The target was an ATP-grasp-modified RiPP.

Target sequence: MNPANRYALTFPGTPGTQAPQDVVVVARTDAKGPGGHPVYEDDTGIVRAEISDAGEVRMLASGGQQSPHMPVHAHPLP

Starting nanobody sequence: DVQLQESGGGLVQAGGSLRLSCAASGSILGFFSTGWWRQAPGKEREFVARIILNRNPALADSVKGRFTISIDSAENTLALQMNRLKPEDTAVYYCFARGAGEYWGQGTQVTVSS

Computed backbone of the complex, before any changes:
């Protein structure tokens, strides 16, 4: 079982016609989350998630106080 | 407490330009996705442009080549530069930000006369 190096996180759509879904790519860090799985972050550190080998996502706070929305999909990337 | 406030709307002749700004009560860079939607009378709100993590802009096909979205971190604003405006661009333009929550501004009217 090889943990993914990156994930594409897809967030819920916004109201309105023709809106693309937001996609954020996160990369594995050396850290582990509270559940013991690797922490993934975007290169700015704003979007942080603990992601299990099965692709289960727990969003983590960044900069102290944010509690980000849950993505609707997490797709592994090389 | 997050509040978004649009400015820069107004009346302009076709072919003209306007620059919309959206100010946030907190840091605009604290949102991973920010953008602009618009709503004309009798129509559904439609996507115009968004930017993710201060990069990766996406624009609706109808505005590509004419509109540019950007973040001005020094002014703490999201901007929409609108060039070569057409009457069909007439709408209320709303700022949208996504981070810990989803937030909408009150809207600013843009009217393009022929």
């Amino acid at each position: 079982m090889n943990p993914a190096n990156r994930y594409a996180l897809t967030f819920p759509g916004t109201p309105g016609t023709q809106a693309p879904q937001d996609v954020v790519v996160v990369a594995r860090t050396d850290a582990k989350g509270p559940g013991g799985h690797p922490v993934y972050e975007d290169d700015t550190g704003i979007v942080r998630a603990e992601i299990s080998d099965a692709g289960e996502v727990r969003m983590l706070a960044s900069g102290g106080q944010q509690s980000p929305h849950m993505p609707v999909h997490a797709h592994p990337l090389p | 407490d997050v509040q978004l406030q649009e400015s820069g709307g107004g009346l302009v002749q076709a072919g003209g330009s306007l620059r919309l700004s959206c100010a946030a009560s907190g840091s605009i860079l604290g949102f991973f996705s920010t953008g602009w939607w618009r709503q004309a009378p009798g129509k559904e709100r439609e996507f115009v442009a968004r930017i993710i993590l201060n990069r990766n802009p996406a624009l609706a096909d109808s505005v590509k080549g004419r509109f540019t979205i950007s973040i001005d971190s020094a002014e703490n604003t999201l901007a929409l530069q609108m060039n070569r405006l057409k009457p069909e661009d007439t709408a209320v333009y709303y700022c949208f930000a996504r981070g810990a929550g989803e937030y909408w501004g009150q809207g600013t009217q843009v009217t393009v006369s022929s």

All structures and effects on binding described here were inferred by computation, and none was measured.

## Round 1: G101T

G101, in the binder's CDR3, only grazed target H69. Replacing it with threonine had a negative predicted effect relative to the starting design, which remained the reference. The variant could not be placed reliably on the target, so contacts offered no explanation, although a β-branched side chain may have restricted the loop's shape.

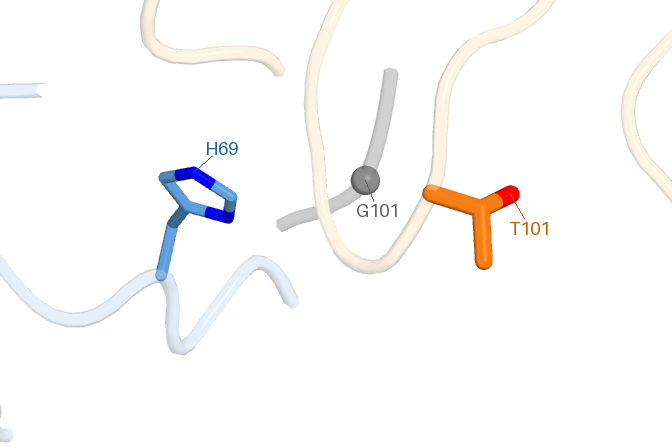
G101T beside target H69, with the old side chain in gray, the new one in orange and the target in blue. Each close-up shows one of several predicted models, with close polar atoms joined by dashes; the description keeps to bonds found in a majority of the models.

## Round 2: L53H+A100Q+G101S

Before mutation, L53 in CDR2 rested against target D42 and I46, while in CDR3 A100 met target Q66 and G101 lay at the edge of target H69. The predicted effect was negative. No dependable model of the complex emerged, and the loss could not be assigned to any one mutation.

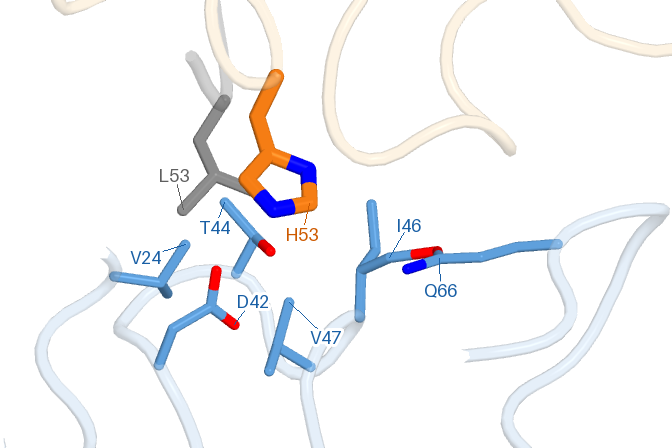
L53H with target V24, D42, I46 and V47.

## Round 3: F32R+L53H+E102L

F32 in CDR1 sat among target F11, V24 and V47; L53 contacted target D42 and I46, and E102 in CDR3 leaned on target H69. Together, the mutations had a negative predicted effect, and the binding geometry became uncertain. Putting a charged arginine into a hydrophobic patch was a plausible cause, but F32R was not tested alone.

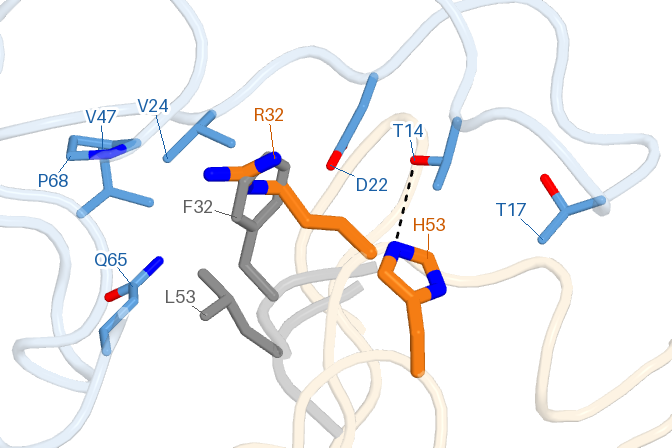
F32R and L53H with target residues including D22, V24, V47 and P68.

## Round 4: L53W+A100P+G101L

Larger side chains replaced binder L53 (against target D42 and I46), A100 (against target Q66) and G101 (near target H69). The predicted effect was strongly negative, with no reliable bound arrangement. Tryptophan may have crowded the CDR2 contact, or proline and leucine may have distorted CDR3; the round could not separate these possibilities.

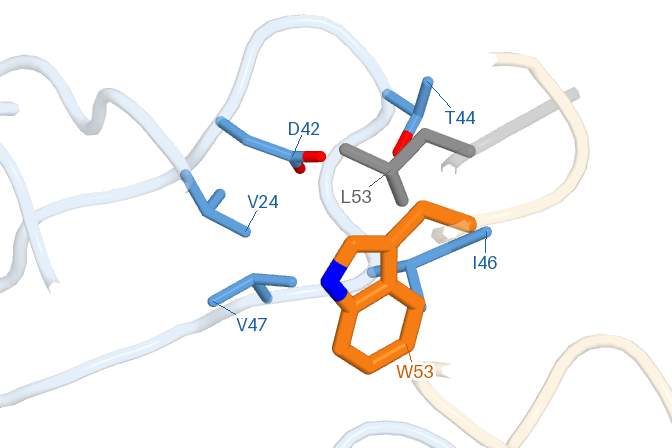
L53W with target V24, D42, T44, I46 and V47.

## Round 5: R98H

R98 in CDR3 formed a salt bridge with target D22 and a hydrogen bond to the backbone of target P12. Histidine here had a strongly negative predicted effect, and the complex could no longer be modelled with confidence. Being shorter and mostly uncharged at neutral pH, histidine probably could not replace an arginine that reached both an acid and a backbone carbonyl.

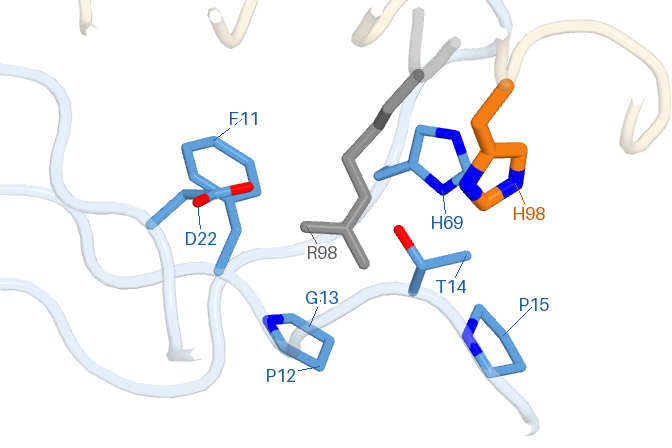
R98H with target F11 to P15, D22 and H69.

## Round 6: G101H

Binder G101, with its marginal contact to target H69, was changed to histidine. The predicted effect was neutral, and the reference was retained. H101 gained a hydrogen bond to target Q66, while framework W104 lost its packing against target P15, so the two changes may have offset each other. Comparison with threonine suggested that side-chain shape or chemistry mattered more here than size alone.

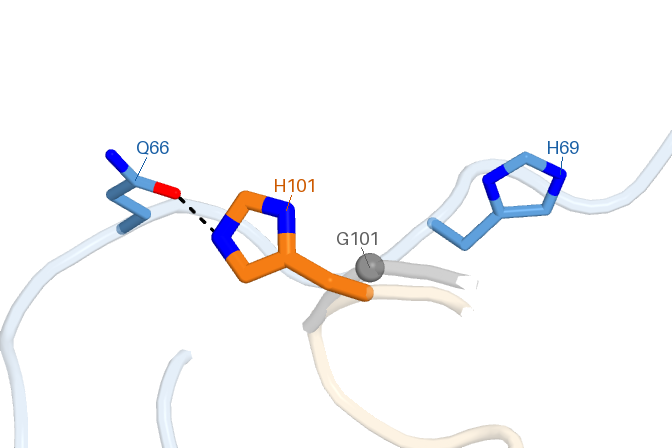
G101H with target Q66 and H69.

## Round 7: A100M

Methionine replaced binder A100, which lay against target Q66. This left predicted binding about the same, and the mutation was not kept. M100 still touched Q66 and also reached target A61. The position seemed to have room for a long side chain, but the added contact may have been too modest to repay the cost of ordering it.

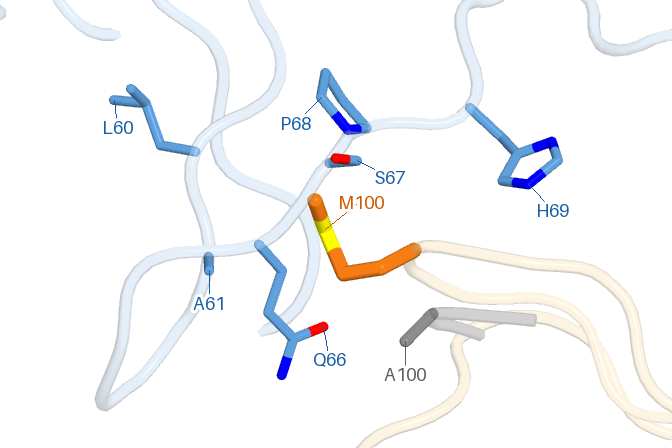
A100M with target L60, A61 and Q66 to H69.

## Round 8: I52L

I52 in CDR2, which contacted target D22, was exchanged for its isomer leucine. The predicted effect was positive, and the variant became the reference.

L52 kept the D22 contact and extended to target V24. Elsewhere, binder D61 gained a backbone hydrogen bond with target Q18 and binder R98 packed against target F11, while framework F47 lost its main-chain hydrogen bond with target T17. Moving the branch point away from the backbone probably improved the local fit, though the more distant adjustments may also have contributed.

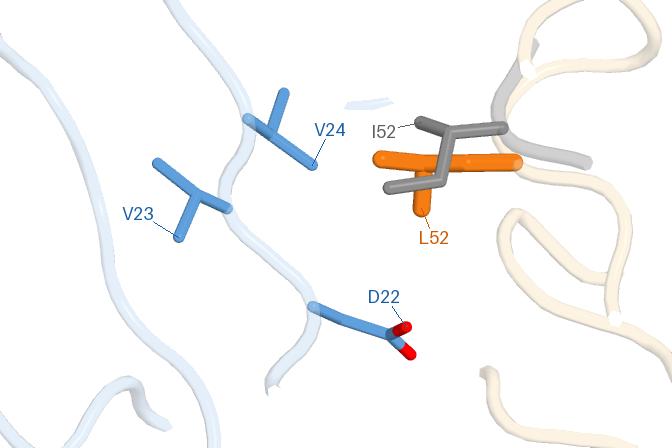
I52L with target D22, V23 and V24.

## Round 9: G30R+F31L+A100S

G30 and F31 in CDR1 had no persistent contact with the target, whereas A100 in CDR3 touched target Q66. The combination had a positive predicted effect, and all three mutations joined I52L in the reference.

R30 hydrogen-bonded to target S62 and lay along target G63 and Q65. S100 kept the packing against target Q66 and added a hydrogen bond to it. L31 made no lasting contact, and binder L53 lost touch with target I46. The new polar interactions with this serine- and glutamine-containing loop were a likely source of the gain, but no mutation could be credited individually.

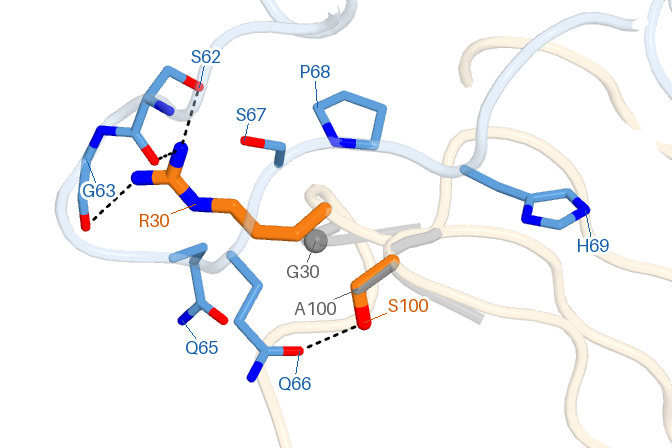
A100S and G30R with target S62, G63 and Q65 to H69.

## Round 10: L52Q

In the current reference, binder L52 rested on target D22. Changing it to glutamine had a negative predicted effect.

Q52 formed hydrogen bonds to D22 and the backbone of target V23, and binder R98 gained packing against D22, but binder L53 lost its contact with target V24. An amide must shed water to enter an interface, and the new bonds may not have repaid that cost or the lost hydrophobic packing.

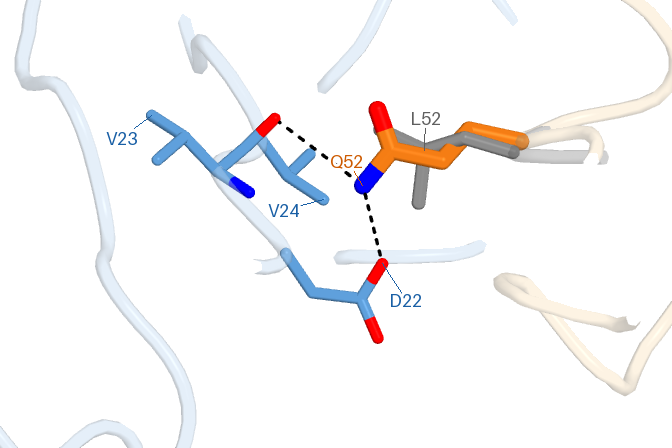
L52Q with target D22, V23 and V24.

## Round 11: L29V+S33L+G99L

In CDR1, L29 only brushed target I46 and S33 hydrogen-bonded to target D22; in CDR3, G99 shared a main-chain hydrogen bond with target H69. The predicted effect was strongly negative, and no trustworthy placement was found. S33L removed a hydroxyl partner of D22, and G99L may have disturbed the backbone alignment with H69, although neither was examined separately.

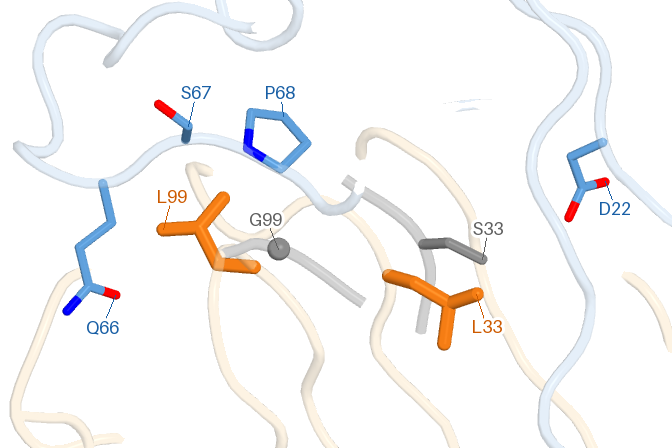
G99L and S33L with target D22, Q66, S67 and P68.

## Round 12: F96Y

F96, at the base of CDR3, packed against target T14. With tyrosine in its place the predicted effect was positive, and F96Y was carried into the reference.

Y96 retained the T14 contact, and binder R98 gained a hydrogen bond to target H69. The added hydroxyl had no evident hydrogen-bond partner on the target, so the benefit may have been indirect, through better positioning of CDR3.

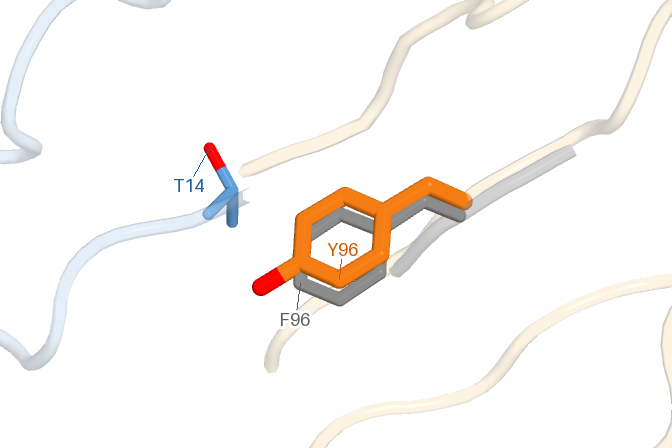
F96Y with target T14.

## Round 13: N54L

N54 in CDR2 made no consistent contact with the target. Its replacement by leucine had a strongly negative predicted effect. L54 merely skimmed target I46, and the contacts did not account for so large a loss. Asparagine often supports tight turns, so one possibility was that it maintained the shape of CDR2.

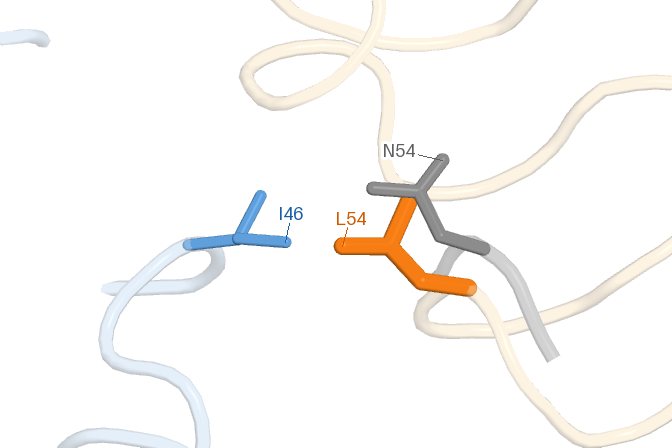
N54L with target I46.

## Round 14: R55N

Asparagine replaced R55, the CDR2 residue that formed a salt bridge with target D43. The predicted effect was strongly negative, and the binder's position became uncertain. A short, neutral amide offers neither the reach nor the charge of arginine, which suggested that this ion pair was an important anchor.

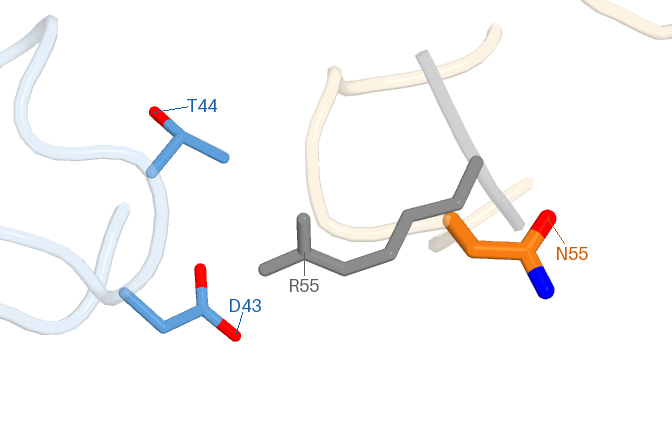
R55N with target D43 and T44.

## Round 15: L53F

Binder L53, now lying against target V24 and D42, was changed to phenylalanine. A strongly negative predicted effect followed.

F53 kept both contacts and added target I46 and V47. However, binder R30 lost its packing against target Q65, and binder R98 lost both its packing against target P12 and its hydrogen bond to target H69. The larger ring may have shifted the binder, improving local packing at the expense of the other loops.

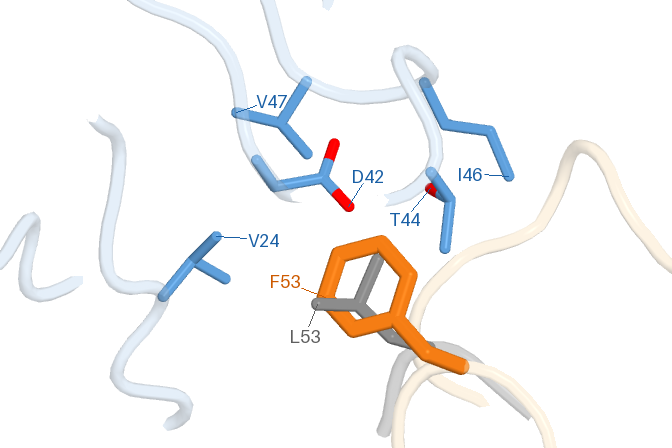
L53F with target V24, D42, T44, I46 and V47.

## Round 16: R50Y+R98H+G101S

R50 in CDR2 and R98 in CDR3 both formed salt bridges with target D22. R50 also touched target P20, R98 engaged target F11, P12 and H69, and binder G101 lay just within reach of H69. The predicted effect of mutating all three was strongly negative, and no credible complex was obtained. Removing both positive charges beside D22 was the likely cause, though R98H had been very damaging alone and the share of the other mutations was unknown.

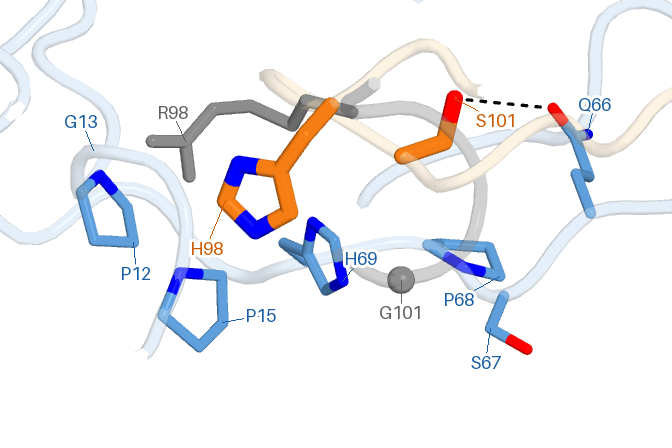
R98H and G101S with target P12, G13, P15 and Q66 to H69.

## Round 17: R50K+Y96F+E102R

Binder R50 paired with target D22 and touched target P20, Y96 lay on target T14, and E102 met target H69. In combination, the mutations had a strongly negative predicted effect.

K50 preserved the salt bridge and packing and added a hydrogen bond to the P20 backbone. F96 scarcely reached T14, and R102 lay against target P15. Binder F32, W37 and L52 gained packing, but R30 lost contact with target Q65, and the hydrogen bonds from binder S33 to target D22 and from binder W37 to the P15 backbone disappeared. Retaining the charge at position 50 thus seemed insufficient to protect the surrounding network. Y96F reversed an earlier gain, but the contributions could not be apportioned.

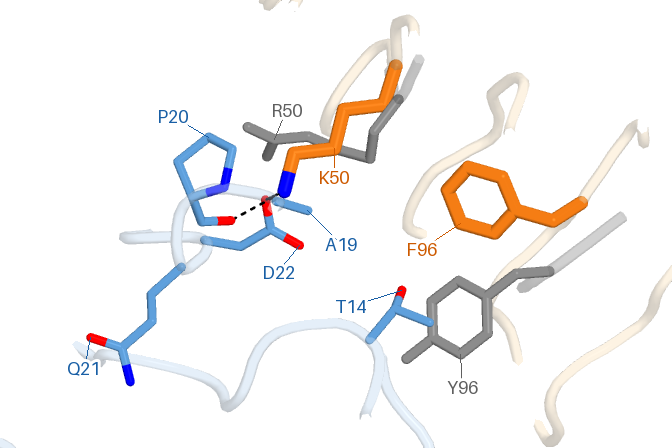
R50K and Y96F with target T14 and A19 to D22.

## Round 18: R30Y+R50L+L52M

Binder R30 hydrogen-bonded to the side chain and backbone of target S62 and touched target Q65. R50 contacted target P20 and paired with target D22, against which L52 also rested. The predicted effect was strongly negative, and the mode of binding was unresolved. Loss of the R50 salt bridge, perhaps with the R30 hydrogen bonds, was a reasonable but unisolated explanation.

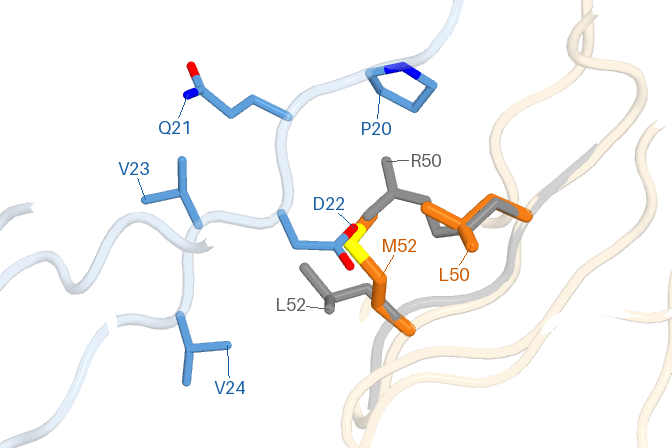
L52M and R50L with target P20 to V24, the variant superimposed on the pose of the reference.

## Final design and interface preferences

The best design was the reference established in round 12, carrying G30R+F31L+I52L+F96Y+A100S. Relative to the start, the predicted effect was strongly positive, and the interface was modelled with moderate confidence.

Final sequence: DVQLQESGGGLVQAGGSLRLSCAASGSILRLFSTGWWRQAPGKEREFVARILLNRNPALADSVKGRFTISIDSAENTLALQMNRLKPEDTAVYYCYARGSGEYWGQGTQVTVSS

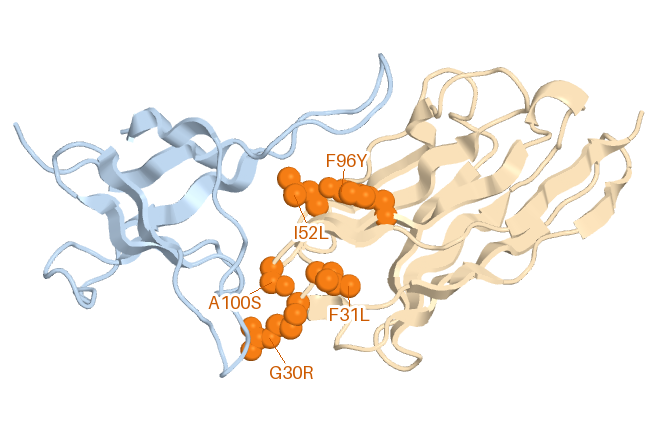
The final complex, with the target in pale blue, the binder in pale orange and side chains that differ from the start as orange spheres.

The predictions favored a binder that met the target's acidic loop residues with long, positively charged side chains. Binder R50 and R98, assisted by the S33 hydroxyl, surrounded target D22, and binder R55 paired with target D43. Single mutations supported the importance of R98 and R55, whereas R50 and S33 were changed only in combinations.

Around these anchors, the models favored well-fitted nonpolar and aromatic groups: leucine at binder positions 52 and 53, tyrosine at 96 against target T14, and phenylalanine at 32 against target F11, V24, V47 and P68. Framework W37, F47 and W104, which were never varied, covered target T14, P15, A19 and P20. The target loop from S62 to H69 appeared to suit hydrogen-bonding partners, supplied by binder R30 and S100 (introduced together), R98 and the G99 backbone.

The predictions argued against removing the anchoring arginines or placing an aromatic ring at binder position 53, glutamine at 52, leucine at 54 or threonine at 101. Additional contacts alone were a poor guide: they brought no predicted gain with M100 or H101, and accompanied predicted losses with Q52 and F53, where existing interactions were given up elsewhere.